# Designing an antibody against cytochrome c

The target is cytochrome c from Gammaproteobacteria: MILCKYSTRTVLLLALTALPTWLMAEENNVQETSKESNGTSEELVLRSIMRELDENMREVVGAISREGWGQVAEIAPLIADHPEPPFTEKTRILRFLGADSARFVGHDRQVNEVAMEMGEKARQEDGEAVIEAFSRMQKHCLACHQEFKEGFRAHFYAE

The starting antibody Fv, with heavy (HC) and light (LC) chains each numbered sequentially, is: VH: EVQLLESGGGLVQPGGSLRLSCAASGFTFNDDEAMWVRQAPGKGLEWVSSISDDESMIFYADTVKGRFTISRDNSKNTLYLQMNSLRAEDTAVYYCARFYDEGYILRSYWGQGTLVTVSS VL: QSALTQPASVSGSPGQSITISCTGTSSDVGIYILWSWYQQHPGKAPKLMIYDVSNRPSGVSNRFSGSKSGNTASLTISGLQAEDEADYYCSSLASNSQWVFGTGTKVTVL

Predicted complex (target, then binder):
Amino acid sequence: MILCKYSTRTVLLLALTALPTWLMAEENNVQETSKESNGTSEELVLRSIMRELDENMREVVGAISREGWGQVAEIAPLIADHPEPPFTEKTRILRFLGADSARFVGHDRQVNEVAMEMGEKARQEDGEAVIEAFSRMQKHCLACHQEFKEGFRAHFYAE
Amino acid sequence: EVQLLESGGGLVQPGGSLRLSCAASGFTFNDDEAMWVRQAPGKGLEWVSSISDDESMIFYADTVKGRFTISRDNSKNTLYLQMNSLRAEDTAVYYCARFYDEGYILRSYWGQGTLVTVSS
Amino acid sequence: QSALTQPASVSGSPGQSITISCTGTSSDVGIYILWSWYQQHPGKAPKLMIYDVSNRPSGVSNRFSGSKSGNTASLTISGLQAEDEADYYCSSLASNSQWVFGTGTKVTVL
Repeated sequence: MILCKYSTRTVLLLALTALPTWLMAEENNVQETSKESNGTSEELVLRSIMRELDENMREVVGAISREGWGQVAEIAPLIADHPEPPFTEKTRILRFLGADSARFVGHDRQVNEVAMEMGEKARQEDGEAVIEAFSRMQKHCLACHQEFKEGFRAHFYAE
Repeated sequence: EVQLLESGGGLVQPGGSLRLSCAASGFTFNDDEAMWVRQAPGKGLEWVSSISDDESMIFYADTVKGRFTISRDNSKNTLYLQMNSLRAEDTAVYYCARFYDEGYILRSYWGQGTLVTVSS
Repeated sequence: QSALTQPASVSGSPGQSITISCTGTSSDVGIYILWSWYQQHPGKAPKLMIYDVSNRPSGVSNRFSGSKSGNTASLTISGLQAEDEADYYCSSLASNSQWVFGTGTKVTVL
């Protein structure tokens, strides 16, 4: 299943690291706490999976800044082997995507593969290669959001 | 104990109509995907149609599109298949099936099937 | 749609492992992601054995395992037993939102 969540605000928060976590938590908490995300029809489990992915991406930025390559290596598999939605939710997502499913799946596959590469480079303590892999992951997240995010919001959340 | 029971099958002439029902007992389904799957005598399984819990996503196999209509009545926990313009190739055992995510564990329930025979 | 091709039959002796393949062959169906496997004994309804490539429903023996490689899904039955003799069908959701069942494989326990 494809998980691509990327926003200018999330990227800015990761890059600055000084912003209060309540700003990001407030956005996530309002949606998550009000919906009891247990796979109910009001909110896709995918949304909570994307929030966890966002948190892991932020932690990678912090670890890179501290030259914590061991921490990057510990986080990378959480990104590469992220959870997937339940079966019938996957069915609903794929049916909405229709013919575009291959591109959606392709972005997720690239994120997973590049995350594995990032972890390997982190185990080698190759910080420049880690940053390069992180950049490629961000580009795949951005591409997925630019293509699909508005349609997802309109269809599943009436936004 | 969860049970699905199909009914409404029988012998019908080509061009005729039948309405199949599938009543569920022992569990009230919500957020399930429900479908009809058929199997001609001595042949493999063929998906016929599916319907989402809120009825917003309905799909048909090309072989039945325009002739069959799937519907559900959630207050009665019952799935229906209206079959019009029946042809000899529609002869099959018709199974209803319902798929429900219990957390991350998929549960699948199937009826015993009802036979539809289209013959002159 | 027989866009999913399976061998017509597979056989094995008790205690052996067997593998059933299921290969997507239609270029009109863009993606086969939600691979599932069903067991059907004569006169019975199908039973879900594997969903989403490799997951087992509650109550399904761990002798049944699923995997995929490229456009081919596989069902492996280890420790083959007499009750495993049945017809087996793969299925997947195609990009046109239709479910597709494979051509079916008869498993014989020798």

Every structure and outcome here comes from computation, so the verdicts reflect predictions rather than measured affinities.

## Around target Phe87 and Thr88

What happens with HC p.Gly103Lys and LC p.Leu34Asp?

Result: The predicted effect is strongly negative. LC Leu34 packs against target Phe87, Lys90, Thr91 and Leu94. Aspartate gains a salt bridge to Lys90 and a hydrogen bond to Thr91 but loses Leu94, while HC Lys103 finds no steady partner. Burying a charge in this greasy patch may cost more than the bonds repay.

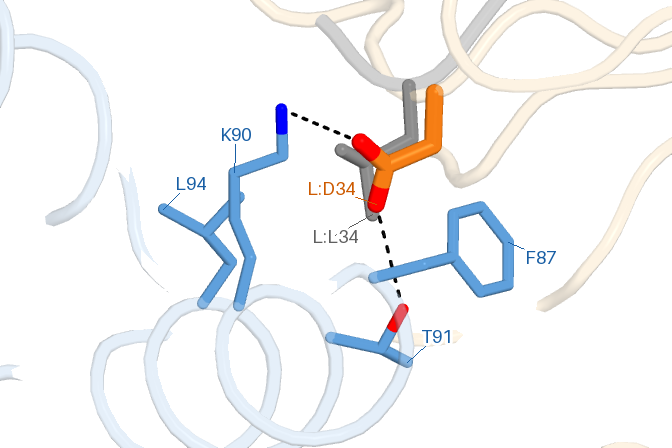
LC p.Leu34Asp with target Phe87, Lys90, Thr91 and Leu94, showing the old side chain in gray, the new in orange and the target in blue. The close-ups each come from a single predicted structure, whose polar contacts are dashed; the discussion ignores those that don't recur across predictions.

How does a design with HC p.Asp101Ile and LC p.Ile33Trp fare?

Result: It is expected to hurt badly. HC Asp101 hydrogen-bonds to the backbone of target Phe87 and Thr88 and to the Thr88 side chain, which isoleucine's hydrocarbon side chain cannot do. LC Trp33 adds contact with target Lys90, but the pose shifts and HC Ser50 loses its bond to target Arg95.

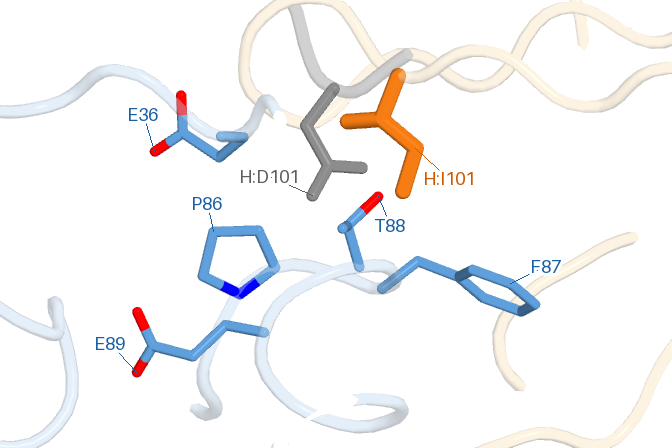
HC p.Asp101Ile near target Pro86, Phe87 and Thr88.

What follows from HC p.Phe99Leu with LC p.Tyr51Leu?

Result: A large negative effect is predicted. LC framework position 51 still packs on target Phe87, and HC 99 only grazes the target either way. The contacts do not explain the drop, though these rings might support neighboring loops.

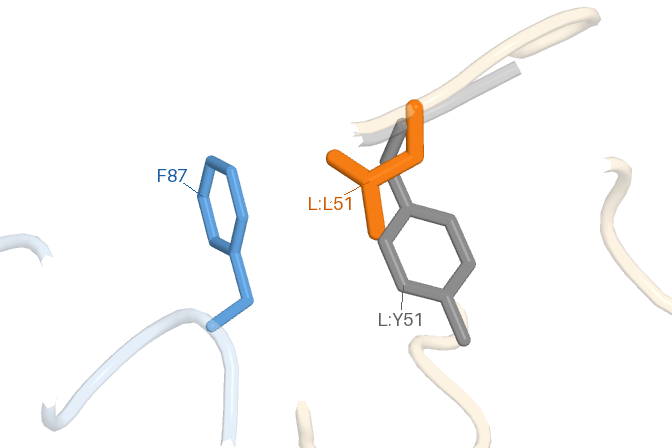
LC p.Tyr51Leu beside target Phe87.

What about HC p.Ala34Ser, p.Gly103Asp and p.Tyr104Gly with LC p.Trp99Tyr?

Result: The predicted effect is negative. Glycine removes the HC Tyr104 ring from target Pro85 and Pro86, and LC 99 trades target Phe87 for Arg95. HC 34 and 103 make no steady contact. The pose shifts, and HC Asp101 loses its bonds to target Thr88.

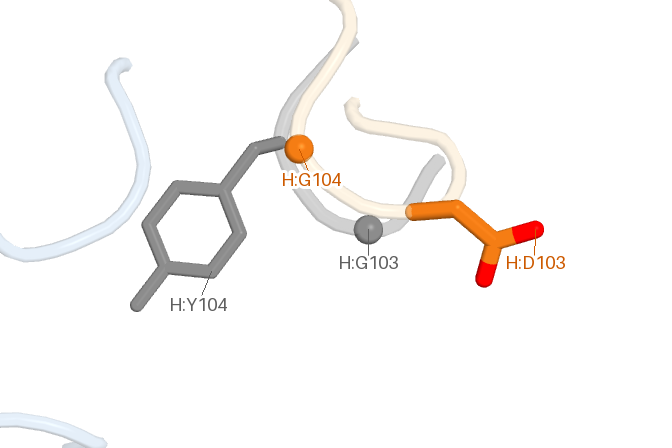
HC p.Tyr104Gly and p.Gly103Asp, with the old binder laid onto the new pose and no target residue near enough to draw.

## Target Arg95 and the surrounding surface

How do HC p.Ser50Glu and p.Asp101Ser fare alongside LC p.Ile33Leu and p.Ser97Asp?

Result: Together they are expected to hurt. HC Glu50 forms a salt bridge with target Arg95, but HC Glu33 loses its own as the pose shifts, so the charge pair is merely exchanged. HC Ser101 holds target Thr88 but releases Phe87. LC Leu33 keeps target Leu94, while LC Asp97 retains only its backbone bond to Arg95.

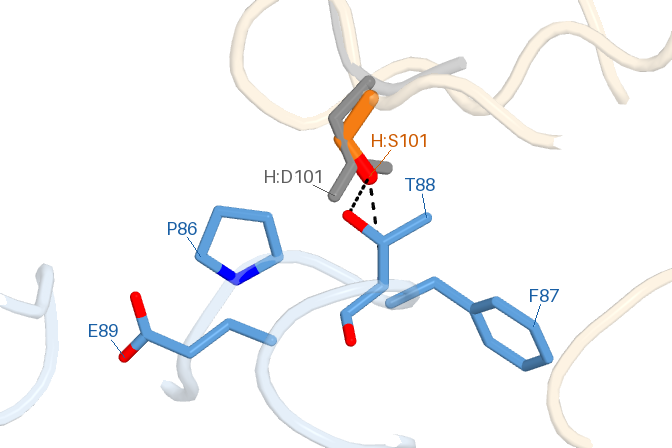
HC p.Asp101Ser near target Pro86, Phe87 and Thr88.

What does pairing HC p.Phe59Val with LC p.Ser97Thr do?

Result: The predicted effect is neutral. Both new residues still pack on target Arg95, and LC 97 keeps its backbone bond there. Gains elsewhere, including HC Met57 against target His155, may offset the loss of the HC Ser50 and LC Leu93 contacts with Arg95. The parent sequence stays unchanged.

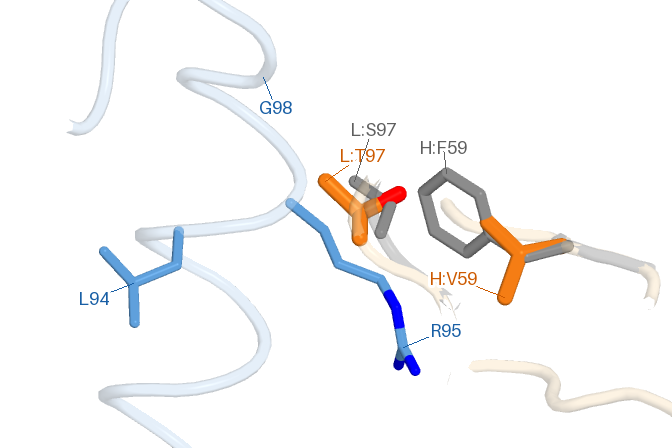
LC p.Ser97Thr and HC p.Phe59Val with target Leu94, Arg95 and Gly98, the old binder laid onto the new pose.

What comes of HC p.Glu33Leu and p.Asp101Asn with LC p.Gly30Val and p.Ser95Val?

Result: These are expected to hurt severely. The complex cannot be modelled reliably, so the new contacts are unknown. The LC positions were peripheral, making the loss of two acids, one paired with target Arg95 and one with Phe87 and Thr88, a plausible cause.

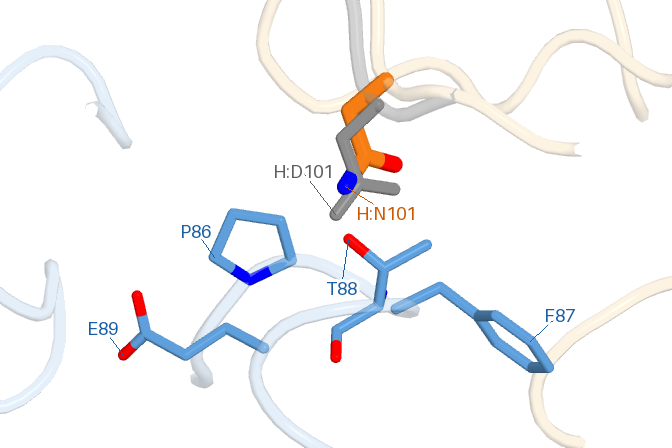
HC p.Asp101Asn laid onto the parent's pose, near target Pro86, Phe87 and Thr88.

## HC loop 3 and the target's Pro85 to Leu94 stretch

How does HC p.Tyr104Gly fare with LC p.Trp99Leu?

Result: The prediction is negative. The rings that rested on target Pro85, Pro86 and Phe87 are gone, and LC Leu99 only brushes Arg95. The pose shifts, breaking the salt bridge from HC Glu33 to target Arg95. Both designs with HC Gly104 move, suggesting that tyrosine helps seat the antibody.

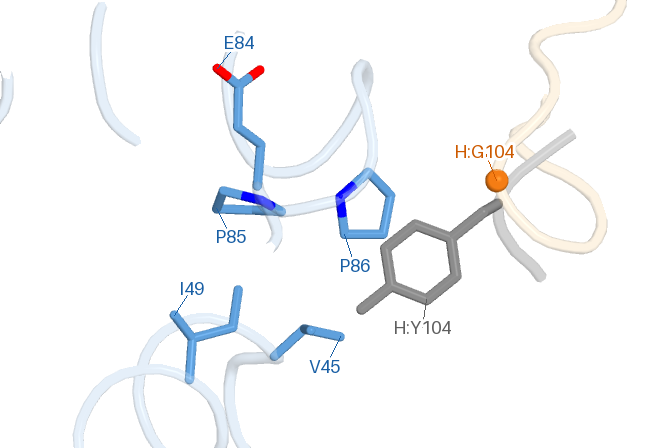
HC p.Tyr104Gly near target Glu84, Pro85 and Pro86.

What happens with HC p.Phe59Leu and p.Asp101Trp plus LC p.Leu34Phe and p.Ser95Asn?

Result: This design is expected to hurt binding. The antibody docks differently, with HC Trp101 taking over the target patch that LC Leu34 covered and giving up the Thr88 bonds. LC Phe34 keeps only target Thr91, HC Leu59 leaves Arg95 for Asn38, and LC Asn95 has no steady contact.

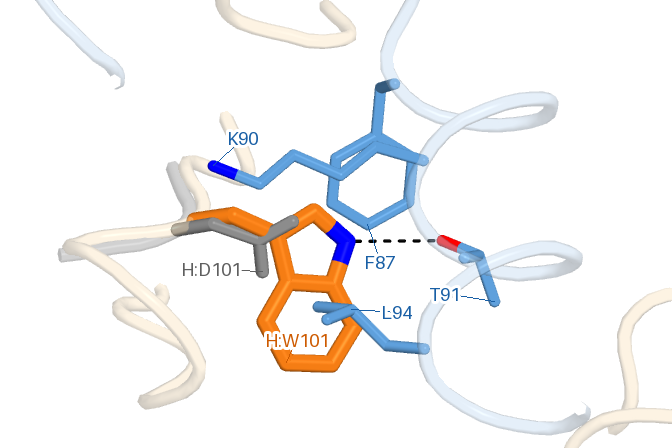
HC p.Asp101Trp with target Phe87, Lys90, Thr91 and Leu94, the old binder laid onto the new pose.

And HC p.Glu33Asp, p.Ser50Gly and p.Asp101Leu with LC p.Gly30Ser?

Result: The predicted effect is negative. In a different pose, HC 33 and 50 both lose target Arg95, which LC Ser30 only skims. The shorter HC Asp33 lies against target Phe87, and HC Leu101 abandons Thr88 for Lys90. Losing both polar anchors probably lets the antibody wander.

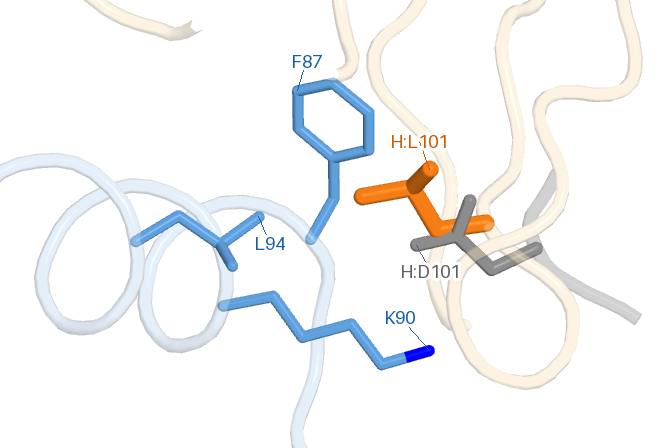
HC p.Asp101Leu with target Phe87, Lys90 and Leu94, the old binder laid onto the new pose.

## The target helix from Arg92 to Arg95

What follows from HC p.Ala34Met and p.Ser52Leu with LC p.Ile33Phe and p.Ser97Thr?

Result: The predicted effect is positive, and this becomes the parent sequence. HC 52, previously without a steady partner, packs on target Arg92, which also gains salt bridges from HC Asp31 and Asp53. LC Thr97 adds target Gly98, LC Phe33 leaves Leu94 and grazes Arg109, and HC Met34 makes no steady contact. Engaging a second arginine may outweigh HC Asp101 losing target Phe87, though no replacement is isolated.

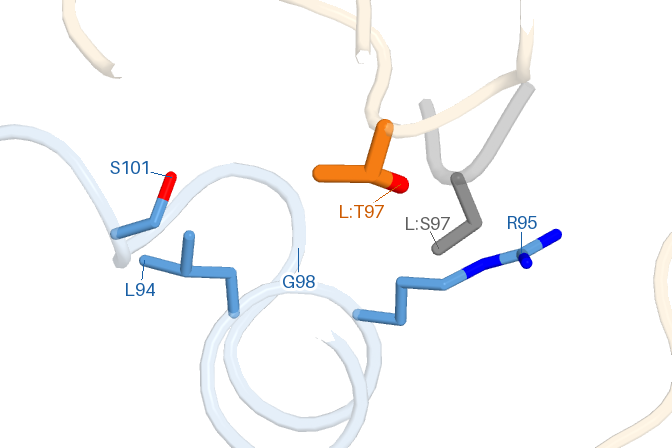
LC p.Ser97Thr with target Leu94, Arg95 and Gly98.

## Target Glu84 to Phe87 and nearby aromatic residues

How do HC p.Tyr104Phe and LC p.Asp52Arg fare?

Result: They are expected to hurt. In this parent, HC Tyr104 hydrogen-bonds to the backbone of target Glu84; phenylalanine lacks the hydroxyl and packs on Val45 and Pro86. LC Arg52 escapes the like charge of target Glu84 and bonds to the Pro85 backbone, but turns a salt bridge with Lys90 into likely repulsion.

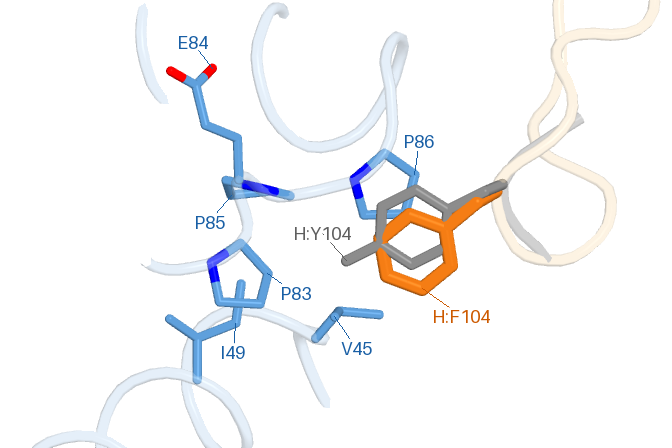
HC p.Tyr104Phe near target Val45, Glu84, Pro85 and Pro86.

What about LC p.Gly30Glu with LC p.Trp99Tyr?

Result: The pair is expected to help and joins the parent sequence. LC 30 has no steady contact before or after, and LC 99 gives up target Phe87 and Thr91, just brushing Arg95. Meanwhile HC Asp32, Glu33 and Leu52 gain packing on target Thr88, Thr91 and Arg95, respectively. The smaller ring may let the HC settle closer, but it also appeared in an unfavorable design, so context probably matters.

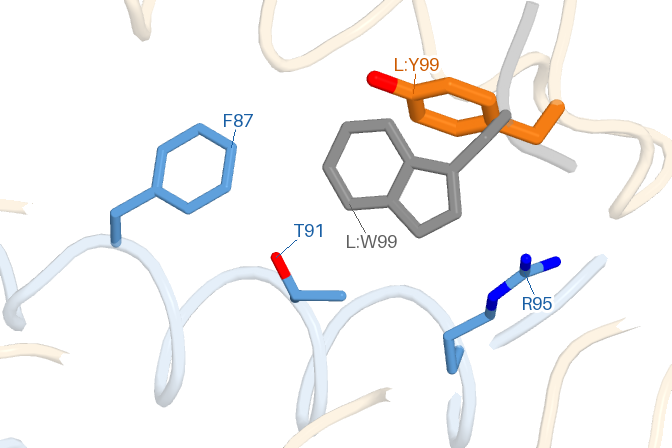
LC p.Trp99Tyr with target Phe87, Thr91 and Arg95.

What does combining HC p.Phe99Tyr and p.Tyr104Phe do?

Result: A negative effect is predicted. HC 99 remains marginal, while HC Phe104 keeps both target prolines but loses the Glu84 bond. HC Asp53 also loses its bonds to target Arg92 and His155. Both designs with HC Phe104 fall short, suggesting that the hydroxyl matters.

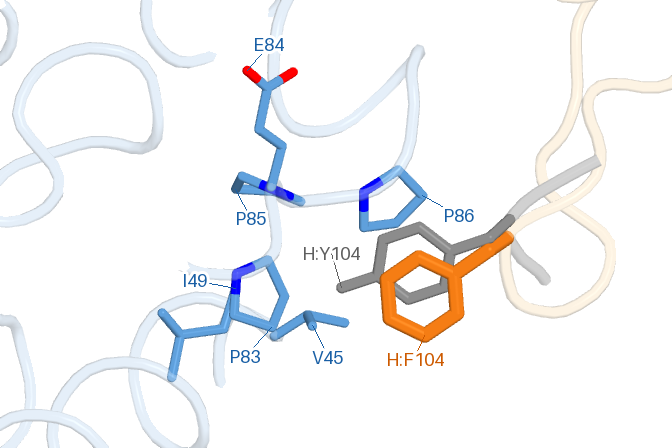
HC p.Tyr104Phe beside target Val45, Glu84, Pro85 and Pro86.

## The whole interface

The best design carries HC p.Ala34Met and p.Ser52Leu with LC p.Gly30Glu, p.Ile33Phe, p.Ser97Thr and p.Trp99Tyr. Its interface is confidently modelled and predicted to be far better than the starting one.

Its sequence is: VH: EVQLLESGGGLVQPGGSLRLSCAASGFTFNDDEMMWVRQAPGKGLEWVSSILDDESMIFYADTVKGRFTISRDNSKNTLYLQMNSLRAEDTAVYYCARFYDEGYILRSYWGQGTLVTVSS VL: QSALTQPASVSGSPGQSITISCTGTSSDVEIYFLWSWYQQHPGKAPKLMIYDVSNRPSGVSNRFSGSKSGNTASLTISGLQAEDEADYYCSSLASNTQYVFGTGTKVTVL

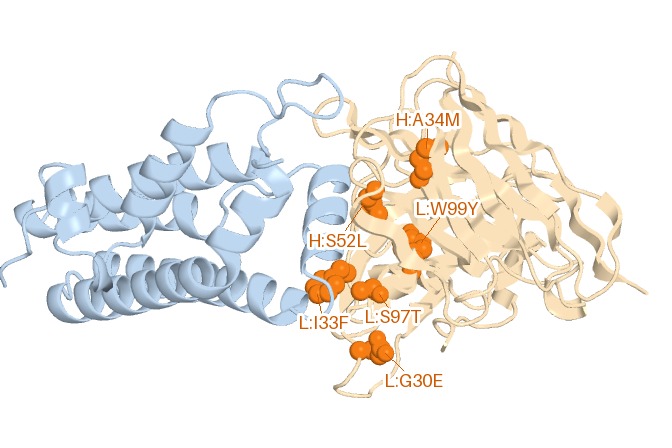
The whole complex, with the target pale blue, the binder pale orange and side chains that differ from the start as orange spheres.

The predictions favor acids facing the target's basic residues: HC Glu33 at Arg95, HC Asp31 and Asp53 at Arg92, and LC Asp52 at Lys90. They also favor precise hydrogen bonding, from HC Asp101 to target Phe87 and Thr88, HC Ser50 to Arg95, and HC Tyr104 to the Glu84 backbone.

Nonpolar surfaces complete the modelled fit. HC Leu52 lies along both target arginines, LC Leu34 and Tyr51 cover Phe87, and LC Phe33 now meets Leu94, Ser101 and Val105.

Because replacements came in groups, individual roles remain inferences. Still, the predictions argue against replacing HC Asp101, removing the ring or hydroxyl of HC Tyr104, putting a charge at LC 34, or facing target Lys90 with another positive charge.